# Substitutions in a minibinder against an F5/8 type C domain-containing protein

The target is an F5/8 type C domain-containing protein from the Terrabacteria group, and the sequence may represent one domain of it.

Target sequence: MRESQTAVLERGAILHDQLATEPFEVAWADQARWFVQFLTPDDAEVTITVQVSPDGLTWVDHEITPRVVVADGMTTVPVSDLGHWIRLVLRRTGGSNPPLTRIYLTLKE

Starting binder, a helical design of 77 residues: NSFYYEIMYTAFKEFRYLLENVLGLPEEEVARDVVRFNREAGRLQRRLGRDGASFDEAVRRAERYAFDFIAEARRRQ

The two are predicted to dock like this:
Amino acid sequence: MRESQTAVLERGAILHDQLATEPFEVAWADQARWFVQFLTPDDAEVTITVQVSPDGLTWVDHEITPRVVVADGMTTVPVSDLGHWIRLVLRRTGGSNPPLTRIYLTLKE
Amino acid sequence: NSFYYEIMYTAFKEFRYLLENVLGLPEEEVARDVVRFNREAGRLQRRLGRDGASFDEAVRRAERYAFDFIAEARRRQ
Repeated sequence: MRESQTAVLERGAILHDQLATEPFEVAWADQARWFVQFLTPDDAEVTITVQVSPDGLTWVDHEITPRVVVADGMTTVPVSDLGHWIRLVLRRTGGSNPPLTRIYLTLKE
Repeated sequence: NSFYYEIMYTAFKEFRYLLENVLGLPEEEVARDVVRFNREAGRLQRRLGRDGASFDEAVRRAERYAFDFIAEARRRQ
């Protein structure tokens, strides 16, 4: 039976300008999927970048193209070729009221 | 509320704050401690899920691990 894990990396963080999730070890997993939920909507643009790391300390962008969304509702980002450590970086541009943001990571072996 | 995964990772953000600002650990040591805690906590969570642990048991085990981690870090001061 394949292992799986769900983690909530941000329960409710106000996305002012930028946030990065804490390092999460993914070396055991084959597939990942991020969910980003804006609990309070805003008309800002949010750029969602997946980053990977060999040691949880030094980070590079994953090869997937960053996703640009409006800060409203829920969006998802699937990731393959995970490396050892993964994180998500959100950058907000524009808008009037920084959104309250929730971030989930799901993993499958 | 069923926040067991949230408790572990929310508590770790609090641990980074405590390590930096209350214990005053050097930034480089904090970064390594965060990685170690996240690895151990994530593996514990995954093992508990695999073994069919109840939500309440998982929360208690995660909280115990967090307390032990802080106690160890304080002794290094």

The site on the target comprises a strand from Ser4 to Glu10, the flanking Glu3 and Arg11, loop residues between Glu22 and Trp28, a loop from Asp55 to Leu57, and the strand residue Trp85. All structures and binding effects are computed rather than measured. Each trial alters the working design, meaning the best binder so far, and is compared with it.

## Trial 1: phenylalanine 3 to glutamine, lysine 13 to tyrosine

Changing phenylalanine 3 to glutamine and lysine 13 to tyrosine is evaluated for its effect on binding, and the predicted call is neutral. Neither residue at binder position 3 holds a steady contact. Also on helix 1, Lys13 forms a salt bridge with target Glu10, which tyrosine only grazes. The bridge appears dispensable, but the working design stays as it is.

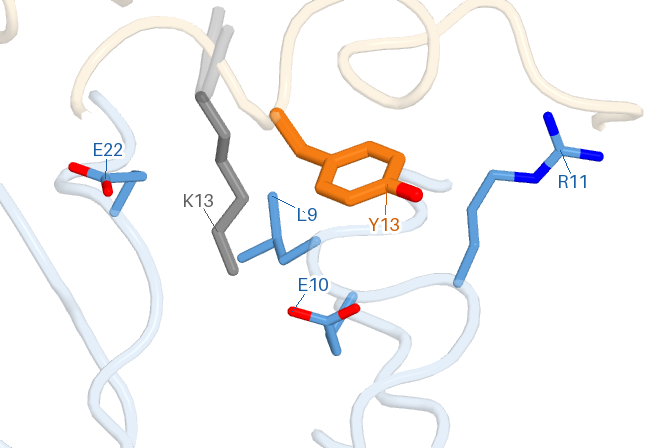
Lysine 13 to tyrosine near target Glu10 and Glu22, with the old side chain gray, the new one orange and target residues blue. Only one of the repeated predictions is pictured each time, with dashes for its possible hydrogen bonds; a bond that most other predictions lack is treated as absent in the text.

## Trial 2: valine 35 to tyrosine

Valine 35 to tyrosine reads as a large loss for predicted binding. Val35, on helix 2, rests against target Gly56, Leu57 and Trp85, whereas the variant cannot be placed reliably. A spot that suits a small branched side chain probably lacks room for an aromatic ring.

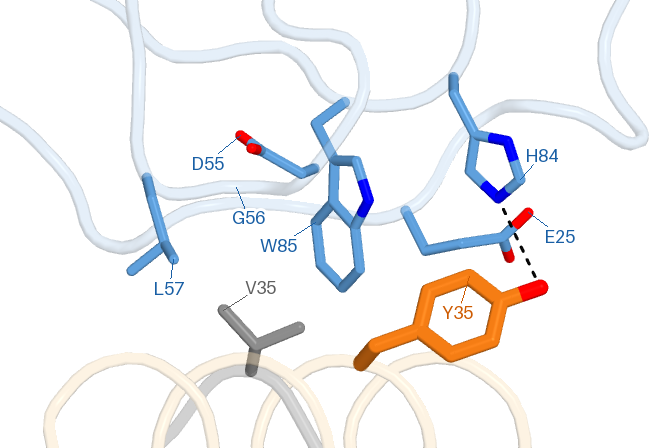
Valine 35 to tyrosine beside target Gly56, Leu57 and Trp85.

## Trial 3: glutamate 6 to aspartate, arginine 46 to glycine

The variant with glutamate 6 to aspartate and arginine 46 to glycine is modelled as a severely compromised binder. Binder Glu6 touches target Val8 and pairs with Arg11, while binder Arg46 pairs with target Glu3 and lies against Gln5 and Trp28. The variant has no dependable pose. Shortening one side chain and removing the other could break both salt bridges.

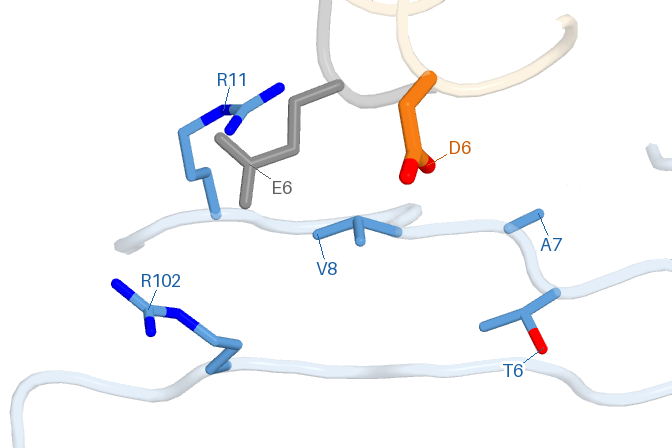
Glutamate 6 to aspartate near target Val8, Arg11 and Arg102.

## Trial 4: tyrosine 9 to glutamate, arginine 46 to serine

Predicted affinity after changing tyrosine 9 to glutamate and arginine 46 to serine is greatly reduced. The bound arrangement becomes uncertain. Glutamate would put a charge where binder Tyr9 meets the hydrophobic target Leu9, and serine is probably too short to reach target Glu3 and Trp28. Either change could be responsible.

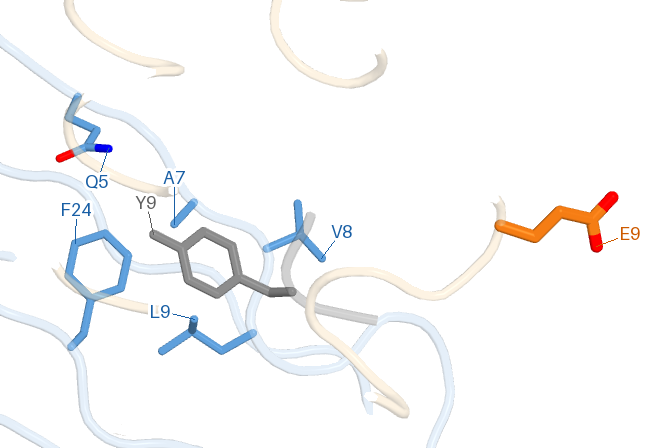
Tyrosine 9 to glutamate, overlaid on the earlier design's pose, near target Val8 and Leu9.

## Trial 5: glycine 49 to glutamine

When glycine 49 to glutamine is introduced, predicted binding improves. Gly49, on helix 2, has no steady partner, whereas glutamine hydrogen-bonds to the backbone of target Ser4. Its amide plausibly extends the interface to the start of the strand. The substitution is carried forward.

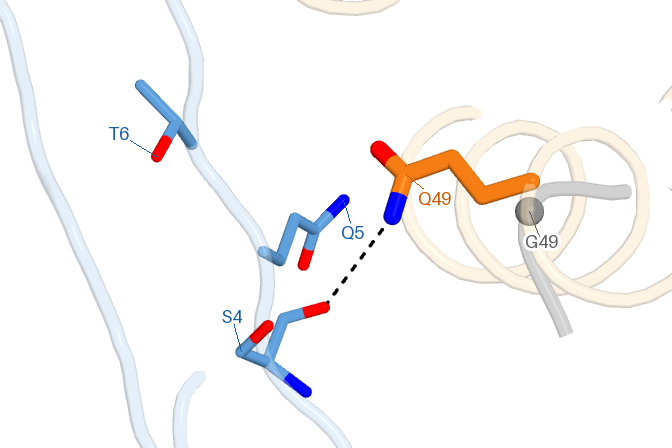
Glycine 49 to glutamine beside target Ser4, Gln5 and Thr6.

## Trial 6: tyrosine 5 to proline

The modelled interaction benefits from tyrosine 5 to proline. In the working design, Tyr5 touches target Thr6 and shares a backbone hydrogen bond with target Val8. Proline gives up that bond and sits against target Thr6 and Ala7. Its compact, rigid ring may steady the start of helix 1 against the strand. Pro5 joins Gln49 in the working design.

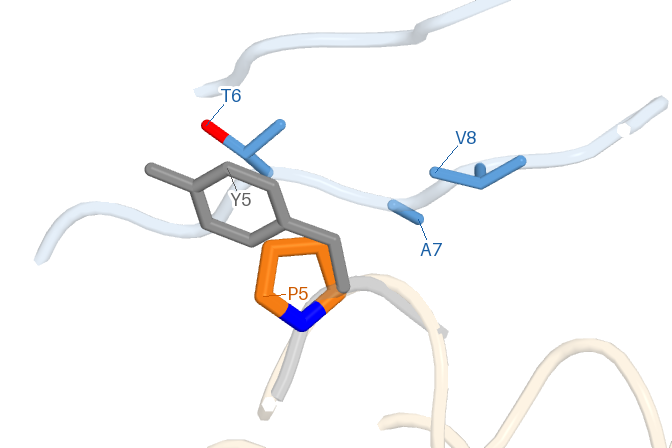
Tyrosine 5 to proline beside target Thr6, Ala7 and Val8.

## Trial 7: tyrosine 9 to methionine, arginine 39 to valine

For tyrosine 9 to methionine with arginine 39 to valine, the computed call on binding is strongly unfavorable. Methionine keeps the tyrosine's contacts from target Val8 to Arg11. Valine still touches target Glu25 and Trp85 but cannot form the arginine's salt bridge to Glu25, and binder Arg43 loses its bridge there too. Lost charge pairing may outweigh new contacts from binder Asn38, although neither substitution is tested alone.

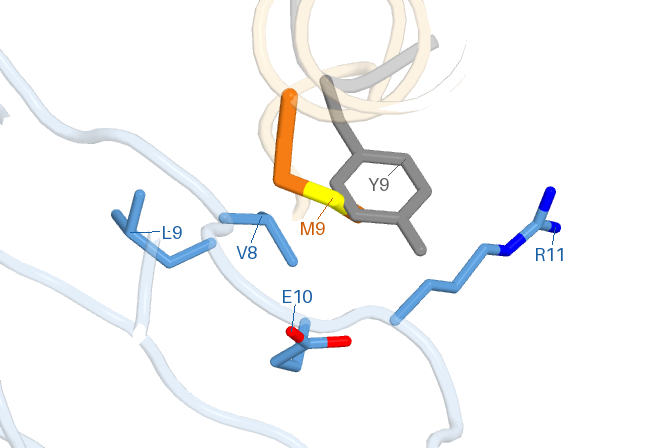
Tyrosine 9 to methionine along target Val8, Leu9, Glu10 and Arg11.

## Trial 8: phenylalanine 12 to arginine

Phenylalanine 12 to arginine amounts to a loss for predicted binding. Phe12, on helix 1, lies against target Leu9 and Phe24, and arginine trades Leu9 for target Glu22. The binder shifts, and its Asn38 loses a hydrogen bond to the backbone of target Pro23. A charged group seems a poor fit for this hydrophobic patch.

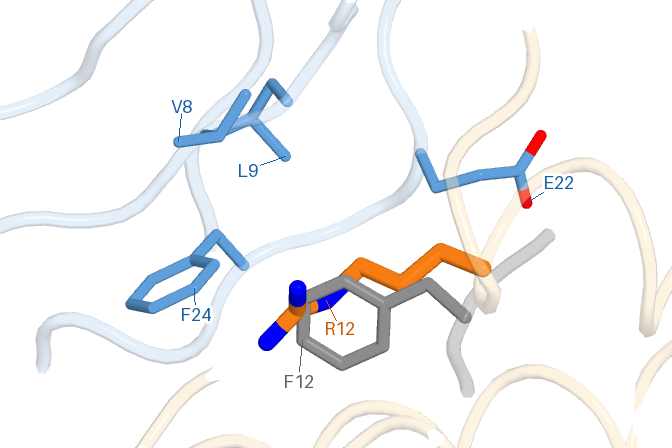
Phenylalanine 12 to arginine near target Leu9, Glu22 and Phe24.

## Trial 9: arginine 46 to lysine, arginine 50 to lysine

With arginine 46 to lysine and arginine 50 to lysine, the variant behaves as a weaker binder in the prediction. Both lysines keep the salt bridges to target Glu3, and Lys46 still meets target Gln5 and Trp28, but binder Gln49 loses its hydrogen bond. Charge alone appears insufficient, and arginine's reach or flat tip may matter at one or both positions.

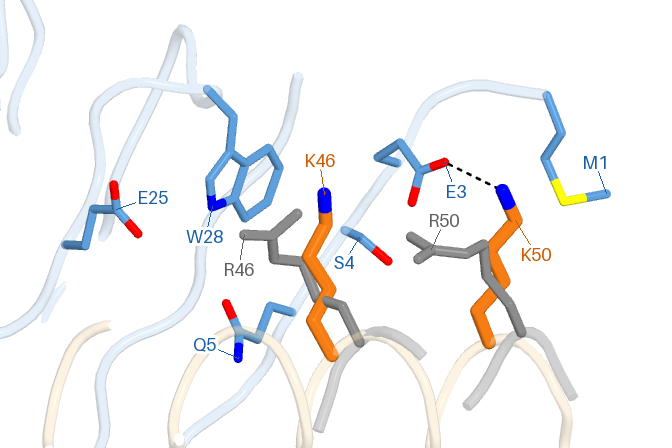
Arginines 46 and 50 to lysine near target Glu3, Gln5 and Trp28.

## Trial 10: proline 5 to isoleucine

Expected affinity after proline 5 to isoleucine is reduced. Isoleucine retains target Thr6 and Ala7, adds Val8 and Tyr104, and restores the backbone bond to Val8. Meanwhile, binder Glu6 loses the salt bridge it now makes with target Arg102. The contacts do not clearly explain the decline.

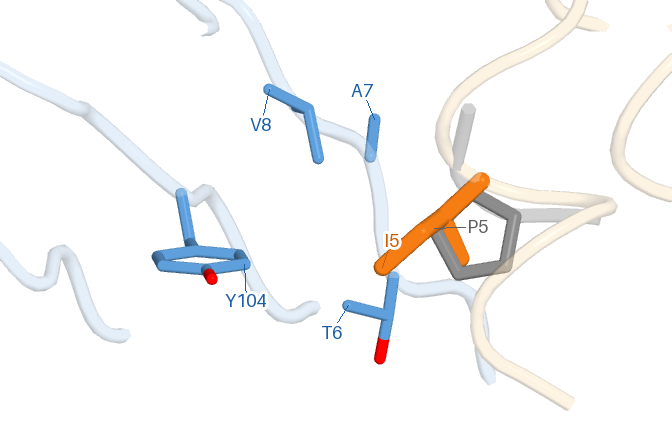
Proline 5 to isoleucine beside target Thr6, Ala7, Val8 and Tyr104.

## Trial 11: proline 5 to tyrosine, valine 35 to isoleucine

When proline 5 to tyrosine and valine 35 to isoleucine enter the working design, predicted binding is greatly weakened. Tyrosine exchanges target Ala7 for Val8 and Tyr104, isoleucine adds target Pro23, and binder Gln49 loses its hydrogen bond. Undoing the proline probably accounts for some of the drop, leaving the isoleucine's share unknown.

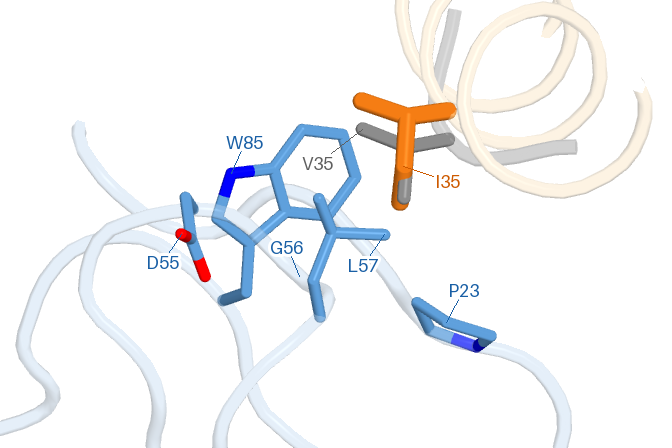
Valine 35 to isoleucine among target Pro23, Gly56, Leu57 and Trp85.

## Trial 12: glutamine 49 to aspartate

The computed interaction suffers with glutamine 49 to aspartate. The hydrogen bond to the backbone of target Ser4 disappears, and no steady contact replaces it. Aspartate is shorter and lacks the amide's hydrogen-bond donor, either of which could explain the result.

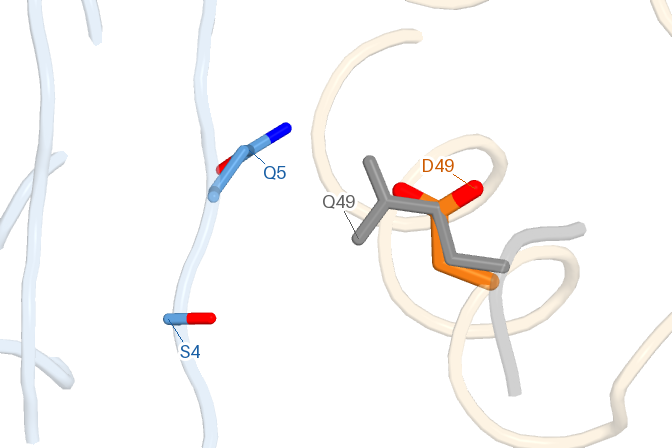
Glutamine 49 to aspartate near target Ser4 and Gln5.

## Trial 13: glutamate 6 to aspartate, glutamate 63 to alanine

Glutamate 6 to aspartate is evaluated together with glutamate 63 to alanine, and the predicted effect is strongly unfavorable. Binder position 6 switches its salt bridge from target Arg102 to Arg11, and binder Arg46 loses its bridge to target Glu3. Position 63, on helix 3, has no steady target contact before or after. The shorter acid may pull the binder out of position, though an indirect effect of the alanine remains possible.

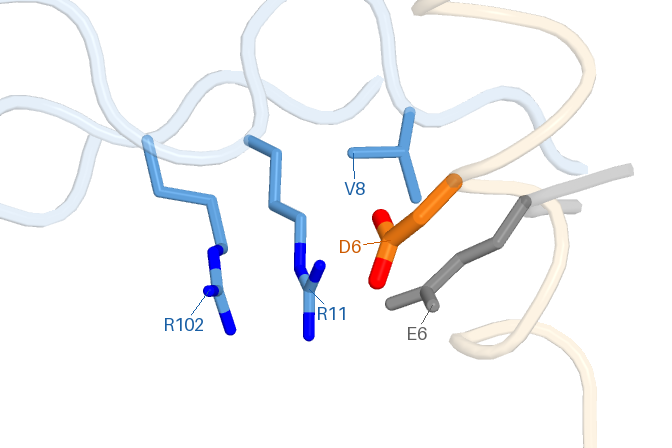
Glutamate 6 to aspartate with target Val8, Arg11 and Arg102.

## Trial 14: arginine 39 to tryptophan, glycine 42 to tyrosine

Arginine 39 to tryptophan with glycine 42 to tyrosine registers as a heavy loss for modelled binding. Binder Arg39 pairs with target Glu25 and leans on Trp85, while the backbone of binder Gly42 hydrogen-bonds to target Gln5. No trustworthy placement emerges for the variant. Two large rings probably crowd this face of helix 2.

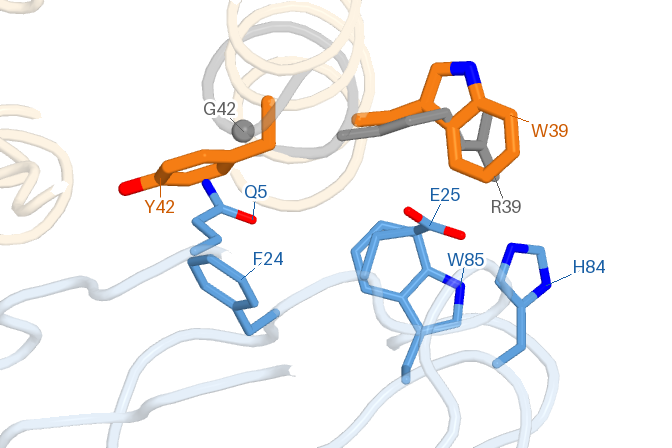
Arginine 39 to tryptophan and glycine 42 to tyrosine near target Gln5, Phe24, Glu25 and Trp85.

## Trial 15: glycine 42 to histidine

The glycine 42 to histidine variant is predicted to be a much poorer binder. Histidine keeps the backbone bond to target Gln5 and adds contact with target Phe24, but binder Gln49 lets go of target Ser4. Having no side chain, glycine may allow helix 2 a closer approach than a ring permits.

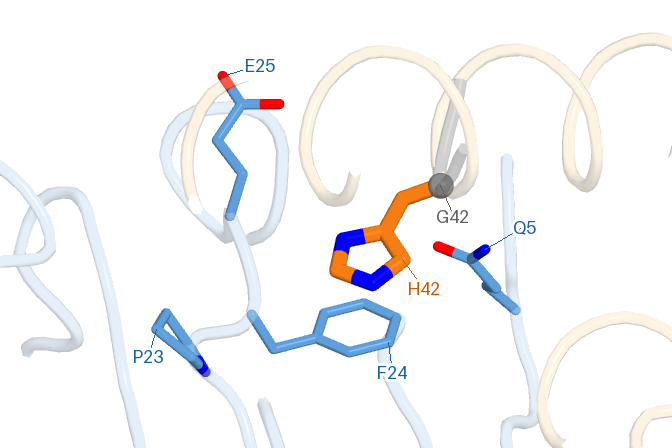
Glycine 42 to histidine beside target Gln5 and Phe24.

## Trial 16: valine 35 to glutamate

Computed affinity after valine 35 to glutamate falls sharply. The variant finds no reliable pose. Glutamate would bring a charge into valine's nonpolar seat on target Leu57 and Trp85, close to the acidic target Asp55. Together with the tyrosine result, this suggests that the position needs a compact, hydrophobic side chain.

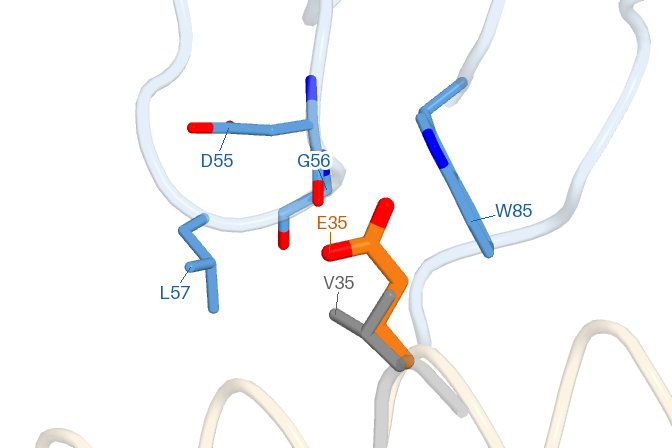
Valine 35 to glutamate, overlaid on the earlier design's pose, near target Asp55, Leu57 and Trp85.

## Trial 17: alanine 31 to tyrosine

Introducing alanine 31 to tyrosine greatly weakens predicted binding. Ala31, on helix 2, only brushes target Leu57, yet the variant cannot be positioned with confidence. A light contact need not mean spare room, and the ring may collide with the target loop.

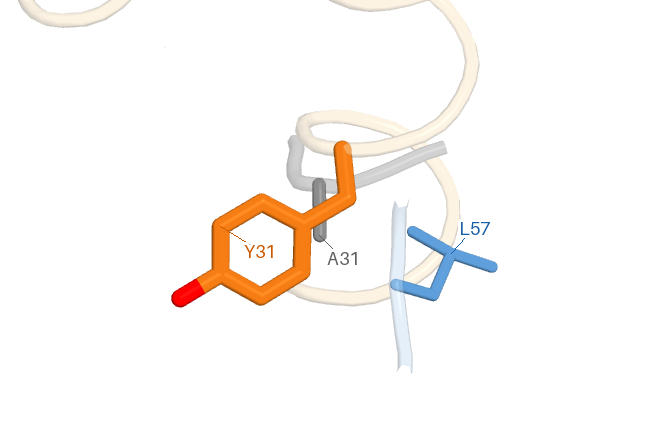
Alanine 31 to tyrosine beside target Leu57.

## Trial 18: proline 5 to tryptophan

The predicted interaction suffers badly with proline 5 to tryptophan. Tryptophan keeps target Thr6 but loses Ala7. Binder Glu6 also parts from target Arg102, and binder Tyr9 from target Glu10 and Arg11, suggesting that the bulky ring disturbs how helix 1 lies along the strand.

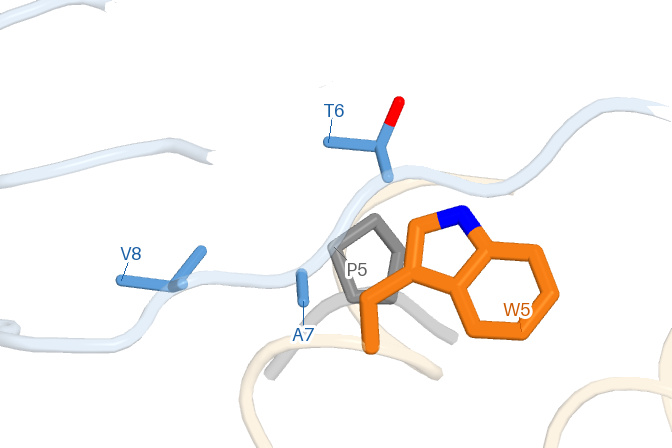
Proline 5 to tryptophan beside target Thr6, Ala7 and Val8.

## Trial 19: arginine 16 to lysine, phenylalanine 67 to aspartate

For arginine 16 to lysine with phenylalanine 67 to aspartate, the predicted call on binding is strongly favorable. Lys16, on helix 1, preserves the packing and salt bridge with target Glu22, and position 67, on helix 3, has no steady target contact in either form.

The contacts change elsewhere. Binder Glu6 moves from target Arg102 to Arg11, binder Phe12 moves from target Phe24 to Glu22, binder Val34 gains target Pro23, and binder Lys13 loses its bridge to target Glu10. These exchanges do not readily explain so large a gain, and neither substitution can be credited alone. Both are carried forward.

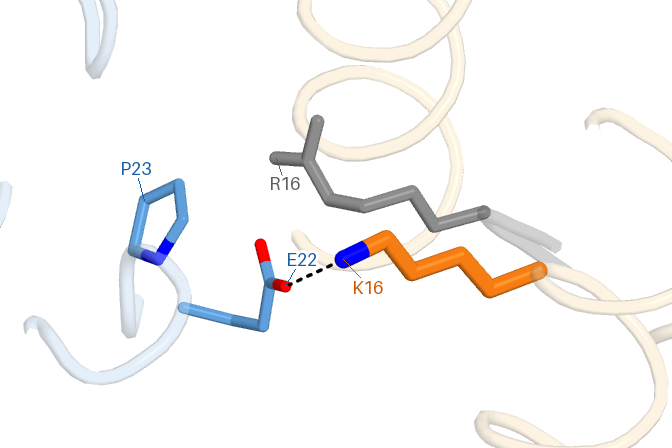
Arginine 16 to lysine beside target Glu22 and Pro23.

## The final design

The best design overall combines tyrosine 5 to proline, arginine 16 to lysine, glycine 49 to glutamine and phenylalanine 67 to aspartate. Its predicted binding is far better than that of the starting design, and its interface is modelled with confidence.

Final sequence: NSFYPEIMYTAFKEFKYLLENVLGLPEEEVARDVVRFNREAGRLQRRLQRDGASFDEAVRRAERYADDFIAEARRRQ

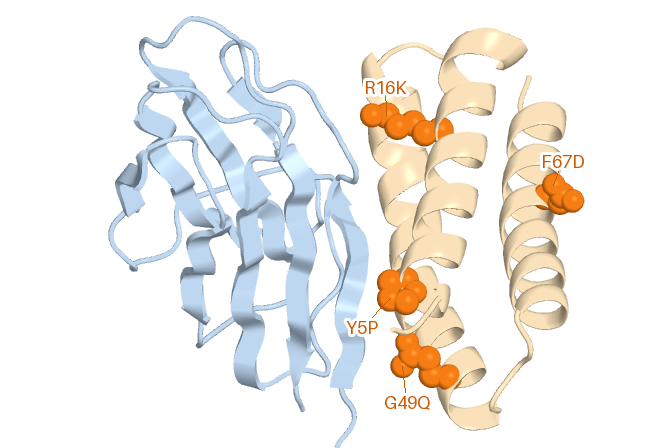
The whole final complex, with the target pale blue, the binder pale orange and the side chains that differ from the start as orange spheres.

## What this target wants from a binder

On helix 1, the predictions favor proline at position 5, against target Thr6 and Ala7, over isoleucine, tyrosine or tryptophan. They also prefer phenylalanine to arginine at position 12. Binder Tyr9 covers the target strand, binder Glu6 pairs with a target arginine, and binder Lys16 pairs with target Glu22, although the evidence for these three, as for binder Asp67, comes only from paired substitutions.

On helix 2, the predictions favor small residues where the target comes close: alanine at 31, glycine at 42, and valine at 35 against target Gly56, Leu57 and Trp85. Longer polar side chains suit the positions around them, with glutamine at 49 and, judging from paired substitutions, arginine at 39 near target Glu25 and Trp85 and at 46 and 50 facing target Glu3.

The predictions argue against rings at binder positions 31, 35 and 42, acids at 35 and 49, and assuming that side chains of like charge are interchangeable. Several larger side chains touch more of the target and still fare worse, so the modelled site appears to reward a close fit of both helices more than added contact at any one position.